# Designing a minibinder for ribosomal protein uL10

The target was large ribosomal subunit protein uL10 from *Malacoplasma penetrans*.

Target sequence: MKKIIQFKDNLSSEISEQIKSSKSFIIFEYLGLDAATITKLRKDLFKTGSKLLVLKNNILRRALEKANIKEFGDLVGPNAIVWGTEDEIAPLKEVFNLTKDNECIKIKGSYVEGTFLDAQKTMSIASLPNREGLYSMLLSCLTGPIRGVLYALKAVSETKN

Starting binder sequence: NREERILRNIERELLEVMREVREVMAMVPREEVREIALGEAIRQLEIVKKAIERTKNPGWRRILLIYKDFWEELRNL

A model of the two together, with the target as the first chain:
């Protein structure tokens, strides 16, 4: 019936496939960031095999739904996505580096090798100097829930009156 | 190589915390273990199955499969 609905669905599907094929991606809000800074970010990302896309939230939300990604919740403000297929750290590092000079940027979170990282974890991993830091953070994401169970079991095992 | 060493260290650390859980489980009544662990196991299985589908790193995928097996063990108590 309406070509605009079909166009948005096709675009969302395309973005969903890029997300699924990526090693990592990061979503951030860029309200107040000027066009020259965005252009510089695109150039820096190109050098690392990463891509930046600025999308309306409805399209981005649909792309995430098609990829069965639910952790970003309601996206507020203008958002952009950066993804990488060659270096799983580069998208996070380039966006993090931009936050140092641009307080208006708000990181919403990321995925690295299929693991969701909230905004705080994303910033922590992006600040690390190397791949060993990446894997250390990913390990901590796995051991955290296990340790939660461990500590609860220990509390029960210790008999208290 | 260096990545393989990192992944082997990660596997060792993961197996160690799993071993600690199994040791403490032996000291807790089975019903209480299930009460503590079942909800988390269901949640973590949903998360890890998606991660296994999405990861592009075979070494990391192997780590995720170990993680999945652990939570399946706890779910089936």
């Amino acid at each position: 019936m309406k070509k605009i609905i079909q166009f948005k669905d096709n675009l969302s599907s395309e973005i969903s496939e890029q997300i699924k094929s990526s090693k990592s991606f990061i979503i951030f809000e860029y309200l107040g960031l000027d066009a020259a800074t965005i252009t510089k970010l695109r150039k820096d990302l190109f050098k690392t095999g990463s891509k930046l896309l600025v999308l309306k939230n409805n399209i981005l939300r649909r792309a995430l739904e098609k990829a069965n990604i639910k952790e970003f919740g309601d996206l507020v403000g203008p958002n952009a996505i950066v993804w990488g297929t060659e270096d799983e750290i580069a998208p996070l590092k380039e966006v993090f580096n931009l936050t140092k000079d641009n307080e208006c940027i708000k990181i919403k979170g990321s995925y690295v090798e299929g693991t969701f990282l909230d905004a705080q974890k994303t910033m922590s991993i992006a600040s690390l100097p190397n791949r060993e830091g990446l894997y250390s953070m990913l390990l901590s994401c796995l051991t955290g829930p296990i340790r939660g169970v461990l500590y609860a079991l220990k509390a029960v095992s210790e008999t208290k009156n | 190589n260096r990545e393989e060493r990192i992944l082997r260290n990660i596997e060792r650390e993961l197996l160690e915390v799993m071993r600690e859980v199994r040791e403490v489980m032996a000291m807790v009544p089975r019903e209480e273990v299930r009460e503590i662990a079942l909800g988390e196991a269901i949640r973590q299985l949903e998360i890890v199955k998606k991660a296994i589908e999405r990861t592009k790193n075979p070494g990391w995928r192997r780590i995720l499969l170990i993680y999945k097996d652990f939570w399946e063990e706890l779910r089936n108590l």

All structures and binding effects described here were predicted by computer rather than measured.

## Helix 1 and its surroundings

Let's talk about the first round, Glu13Gln. It did not change predicted binding, and the starting design remained the current lead. In the binder's first helix, Glu13 lay against target Leu139, and glutamine did the same. The two side chains have nearly the same shape, so the charge probably mattered little here.

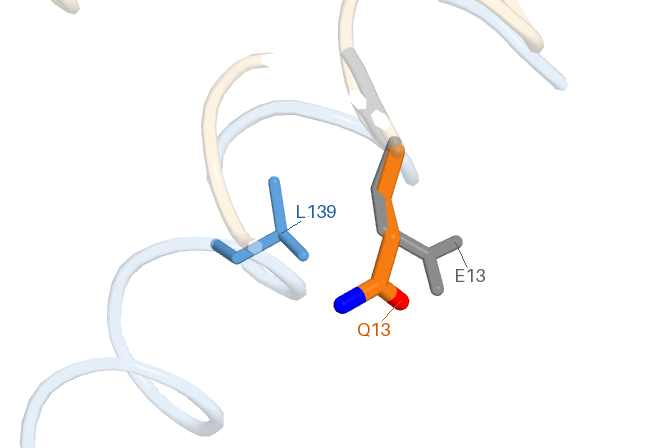
Glu13Gln beside target Leu139, with the old side chain in gray, the new one in orange and the target in blue. In every panel, a dashed line is a polar contact in that particular model; the description keeps to bonds found in a majority of the models.

Consider Ile6Met + Val21Phe. Relative to the current lead, predicted affinity was neither raised nor lowered, and the pair was set aside. Methionine kept isoleucine's contacts with target Glu132 and Tyr135. Farther along helix 1, Val21 had rested on target Leu150, whereas phenylalanine also reached Ile146, Val149 and Leu153. Binder Val17 gained a contact with target Thr143, while binder Ile36 lost one with Ala152. The broader packing brought no net benefit, and the contacts did not reveal why.

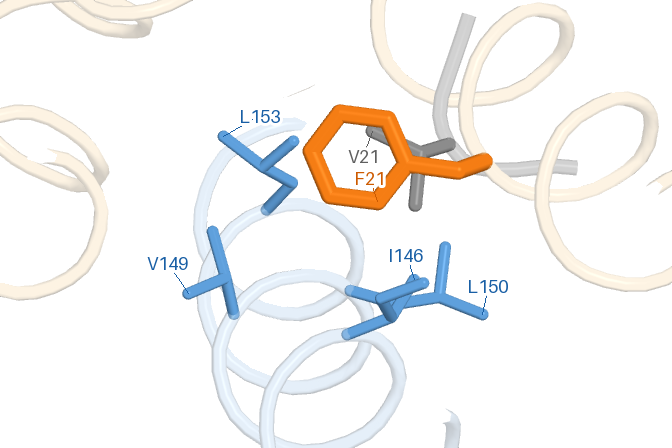
Val21Phe with target Ile146, Val149, Leu150 and Leu153.

Introduced into the current lead, Met27Glu produced no net change in predicted binding and was not kept. Both side chains only grazed target Ser157 from the end of helix 1. Such a peripheral position seemed indifferent to trading a nonpolar group for a charge.

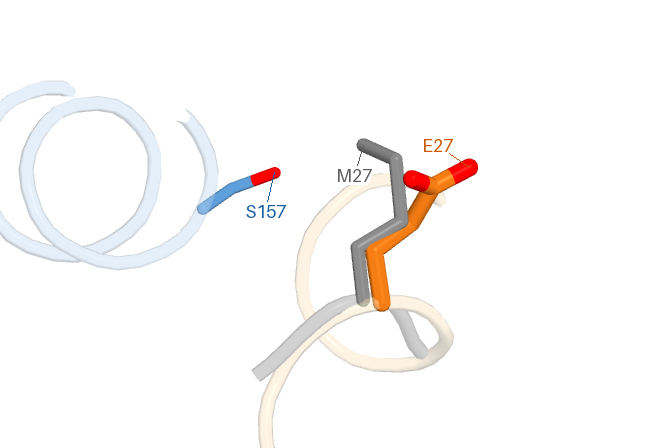
Met27Glu near target Ser157.

The short version for Glu3Met + Gln44Tyr: likely no change in binding, so the current lead stood. Binder Glu3 gave up a hydrogen bond to target Tyr135, and methionine instead leaned on that ring and on Arg131. In helix 2, tyrosine met target Pro145 just as glutamine had. Binder Leu7 lost its contact with Tyr135, and binder Glu40 its contact with Pro145, so gains and losses may have cancelled.

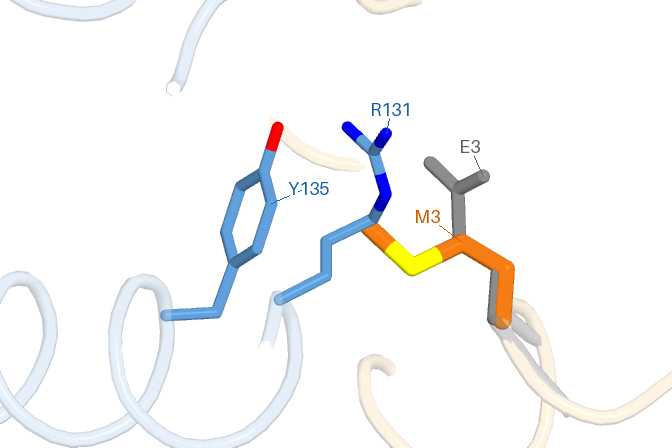
Glu3Met with target Arg131 and Tyr135.

## The loop before helix 3, and helix 3 itself

Thr55Ala rendered the binder neither more nor less potent in the prediction and was left behind. In this loop, Thr55 had pressed against target Glu113 and hydrogen-bonded to it, while alanine, lacking a hydroxyl, hardly reached it. Binder Asn57 and Trp60 formed new hydrogen bonds with Glu113, which may have compensated, although binder Ile6 slipped off target Tyr135.

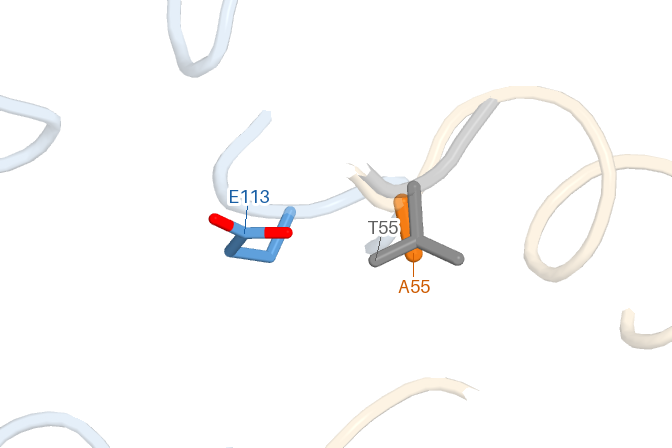
Thr55Ala beside target Glu113.

For the binder carrying Trp71Ile, predicted association with the target was favored, and this design became the current lead. The tryptophan in helix 3 had covered target Pro145, Ile146 and Val149, whereas isoleucine touched only Ile146. Binder Val17 and Met18 also lost packing against the target.

Elsewhere, binder Ile10 reached target Ser136, and binder Lys50 gained a salt bridge to target Glu71 and a contact with Tyr111. One reading is that removing the bulky ring let the whole binder settle differently. A mutation's effects can extend well beyond its neighbors.

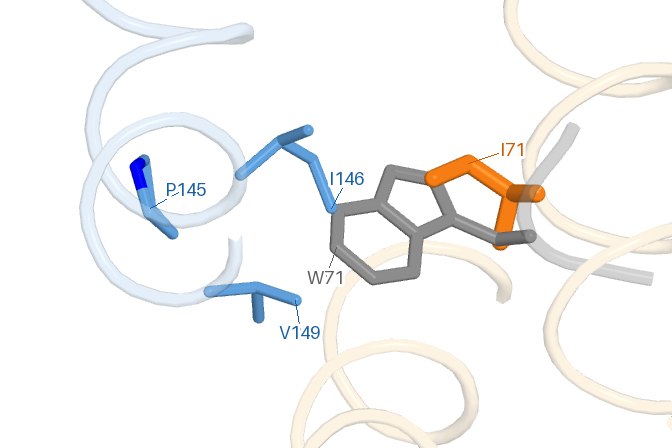
Trp71Ile with target Pro145, Ile146 and Val149.

Let's talk about Met27Leu + Lys56Ser. The pair hurt predicted binding and was dropped. Leucine, like methionine, just brushed target Ser157. In the binder's loop, Lys56 had hydrogen-bonded to the backbone of target Lys20 and lain along Ser21 and Lys23. Serine kept the backbone hydrogen bond to target Glu113 and added another, but was too short for the other contacts. That lost reach was the likelier cause, though neither mutation was tested alone.

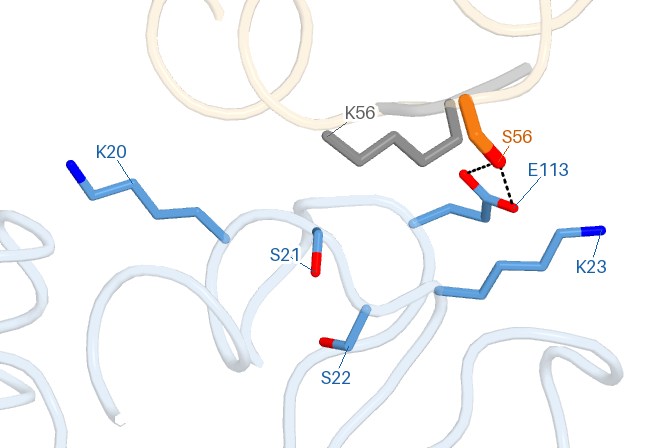
Lys56Ser with target Lys20, Ser21, Ser22, Lys23 and Glu113.

## The nonpolar surface around target Ile146

Consider Val17Leu + Val21Phe. Predicted affinity was raised relative to the current lead, and both mutations were carried forward alongside Ile71. Binder Val17 had scarcely met target Arg147, but the longer leucine lay against both Arg147 and Thr143. Phenylalanine again extended from target Leu150 to Ile146, Val149 and Leu153. Binder Arg54 gained a contact with target Lys20, while binder Val28, Ile36 and Gln44 lost some packing.

Larger nonpolar side chains plausibly filled this stretch better. Yet Val21Phe had brought no gain when paired with Ile6Met while Trp71 was present. The benefit could have come from Leu17, from the pair, or from room left by the tryptophan.

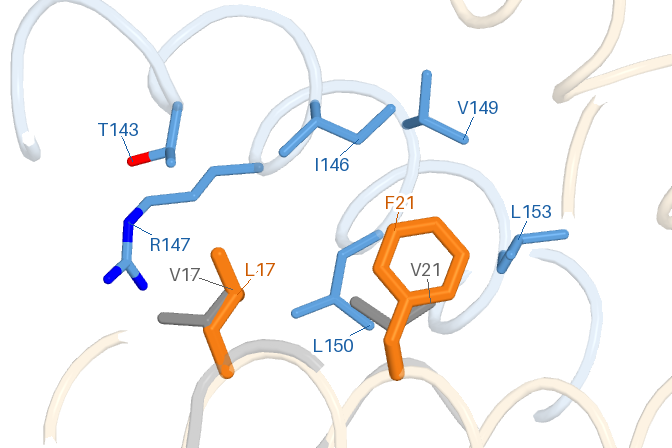
Val17Leu + Val21Phe with target Thr143, Ile146, Arg147, Val149, Leu150 and Leu153.

Introduced into the current lead, Glu40Arg + Leu74Arg produced a loss in predicted binding and was discarded. Glu40, in binder helix 2, had touched target Pro145 and Val149, and arginine kept only Val149. In helix 3, Leu74 had rested on target Ile146, but its replacement found no stable partner, and binder Ile71 lost Ile146 too. New contacts, including a hydrogen bond from binder Gln44 to the backbone of target Leu142, did not make up the difference. Uncovering Ile146 was a plausible cause, although the change at position 40 could have contributed.

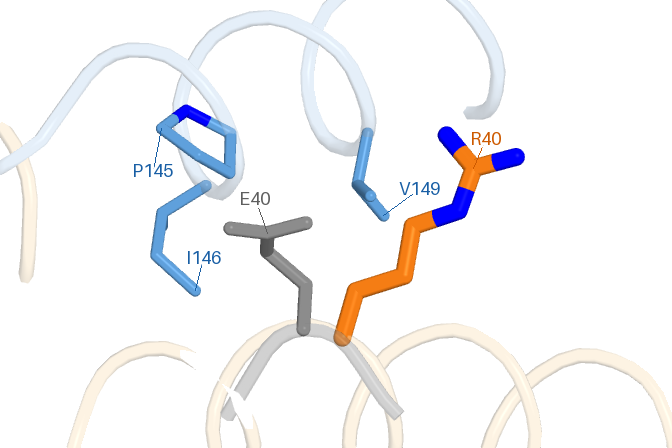
Glu40Arg with target Pro145, Ile146 and Val149.

## The flanks of the interface

The short version for Glu3Tyr + Val33Ile: likely no change in binding, and neither was retained. In the current lead, binder Glu3 formed a salt bridge with target Arg131. Tyrosine replaced it with packing against Arg131 and Tyr135, much as methionine had packed there earlier, apparently an even trade. In helix 2, isoleucine simply preserved valine's contact with target Leu153.

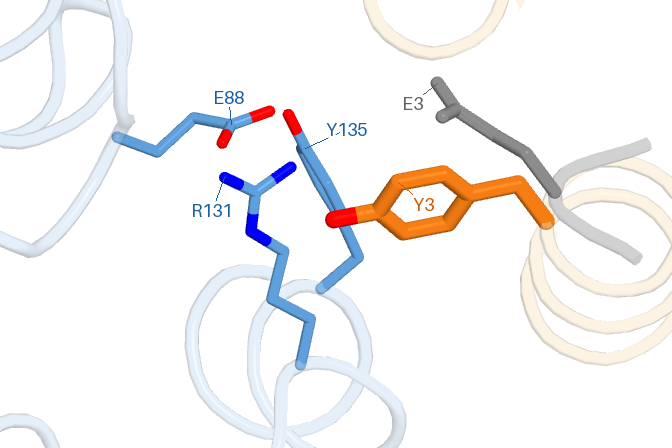
Glu3Tyr with target Glu88, Arg131 and Tyr135.

Lys50Trp rendered the binder far less potent in the prediction and was rejected. From helix 2, Lys50 had formed a salt bridge with target Glu71 and hydrogen bonds to Tyr111 and the backbone of Asn68. Tryptophan lay against target Ile69 and Tyr111 but kept none of those polar interactions. This site appeared to need a flexible, positively charged hydrogen-bond donor, for which a large ring was a poor substitute.

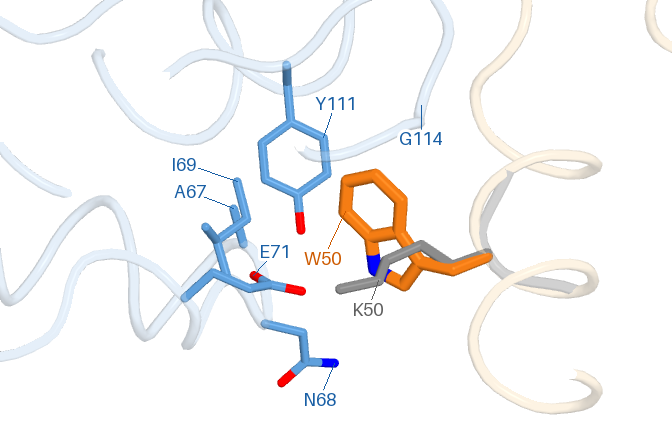
Lys50Trp with target Asn68, Ile69, Glu71 and Tyr111.

For the binder carrying Met27Phe + Leu74Lys, predicted association was strongly disfavored, so the current lead stayed. Met27 by then rested on target Ser157, which phenylalanine only skimmed. Lysine at binder position 74 abandoned target Ile146, and binder Ile71 again lost that contact. The salt bridge from binder Glu3 to target Arg131 also disappeared, while new contacts with target Leu142 and Pro145 brought no rescue. Both designs with a positive charge at position 74 fared worse, suggesting a need for a nonpolar residue, though each carried a second mutation.

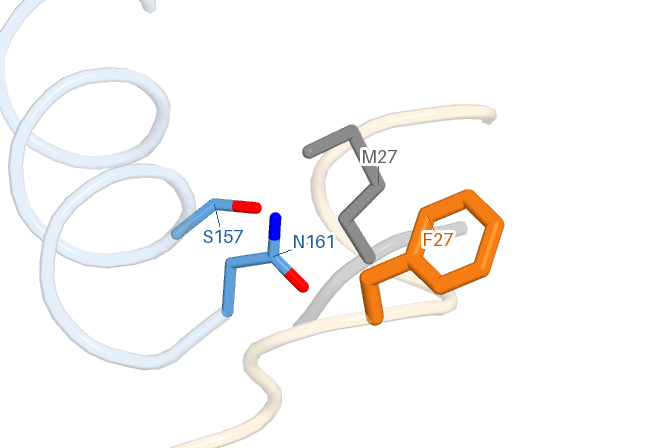
Met27Phe near target Ser157 and Asn161.

Let's talk about Val33Thr. It did not change predicted binding and was not adopted. Threonine has valine's branched shape and sat against target Leu153 in the same way. Together with the isoleucine variant, this suggested that binder position 33 tolerated modest changes in size and polarity.

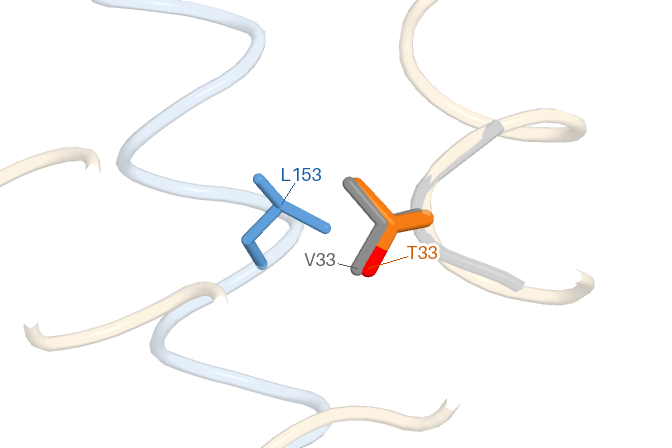
Val33Thr against target Leu153.

## Along the target helix from Tyr135 to Leu153

Consider Gln44Trp. Predicted affinity was lowered relative to the current lead, which was retained. Binder Gln44 had only light contact with target Leu142, Pro145 and Ile146, whereas tryptophan pressed on Leu142 and Pro145. Binder Val28, Pro29 and Trp60 also gained contacts, but binder Glu40 lost target Pro145 and binder Ile71 lost target Ile146. Since tyrosine had been tolerated here in an earlier pair, the larger tryptophan may have displaced useful neighbors in this particular design.

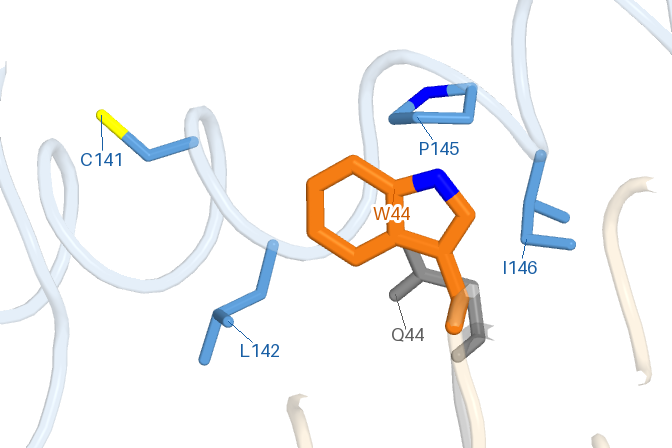
Gln44Trp with target Cys141, Leu142, Pro145 and Ile146.

Introduced into the current lead, Phe21Gln produced a loss in predicted binding, so phenylalanine stayed. The binder's ring had spanned target Ile146, Val149, Leu150 and Leu153, while glutamine held only Leu150. Small gains at binder Gln44 and Tyr67 did not offset this. A polar amide presumably suited that oily surface poorly. This single mutation supported phenylalanine over glutamine, without settling how much it had added over valine.

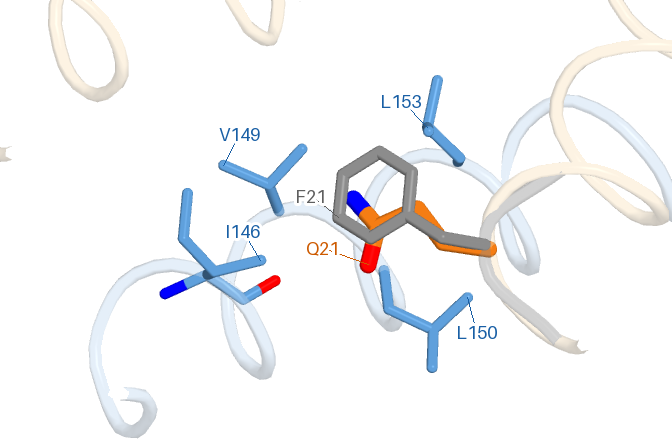
Phe21Gln with target Ile146, Val149, Leu150 and Leu153.

The short version for Ile10Ala: likely better binding, and it became the current lead. In helix 1, Ile10 had touched target Tyr135, Ser136 and Leu139, and alanine kept only Tyr135. However, binder Arg5 gained a salt bridge to target Glu132, and binder Ile6 gained packing against Arg131 and Tyr135. The smaller side chain, which also favors helices, may have let the start of helix 1 sit closer to the target.

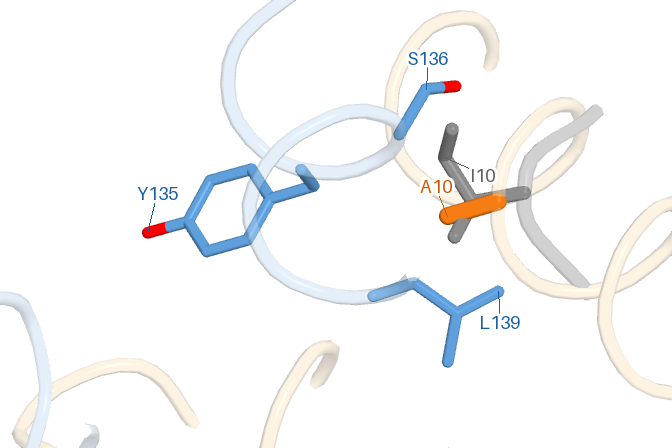
Ile10Ala with target Tyr135, Ser136 and Leu139.

## What this target wants from a binder

The best design carried Ile10Ala + Val17Leu + Val21Phe + Trp71Ile. It was predicted to bind far better than the starting design, with a confidently modelled interface.

Final binder sequence: NREERILRNAERELLELMREFREVMAMVPREEVREIALGEAIRQLEIVKKAIERTKNPGWRRILLIYKDFIEELRNL

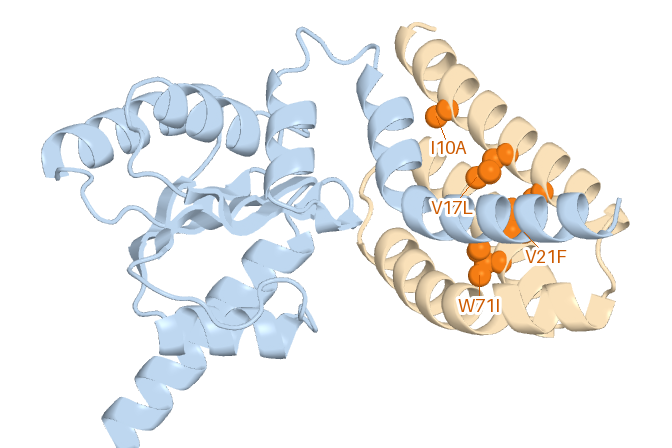
The final complex, with the target in pale blue, the binder in pale orange and side chains that differ from the start as orange spheres.

The predictions favored nonpolar coverage of the target surface formed by Ile146, Val149, Leu150 and Leu153. Binder Phe21 spanned that patch, Tyr67, Ile71 and Leu74 gathered on Ile146, and Leu17 lay alongside on target Thr143 and Arg147. Around target Tyr135, they favored a small residue at binder position 10, with Ile6, Leu7 and Trp60 supplying further packing.

On the polar flank, the predictions favored lysine at binder position 50, facing target Glu71, Tyr111 and the Asn68 backbone. Less certainly, they favored the long Lys56 reaching toward target Lys20, Ser21 and Lys23. Binder positions 3, 13, 33 and 55 accepted the substitutions tried, and position 27 accepted glutamate.

The predictions argued against tryptophan at binder positions 44, 50 and 71, glutamine at 21, and probably a positive charge at 74. Overall, they favored side chains sized to let their neighbors reach the target, even when that meant fewer contacts for the mutated residue itself.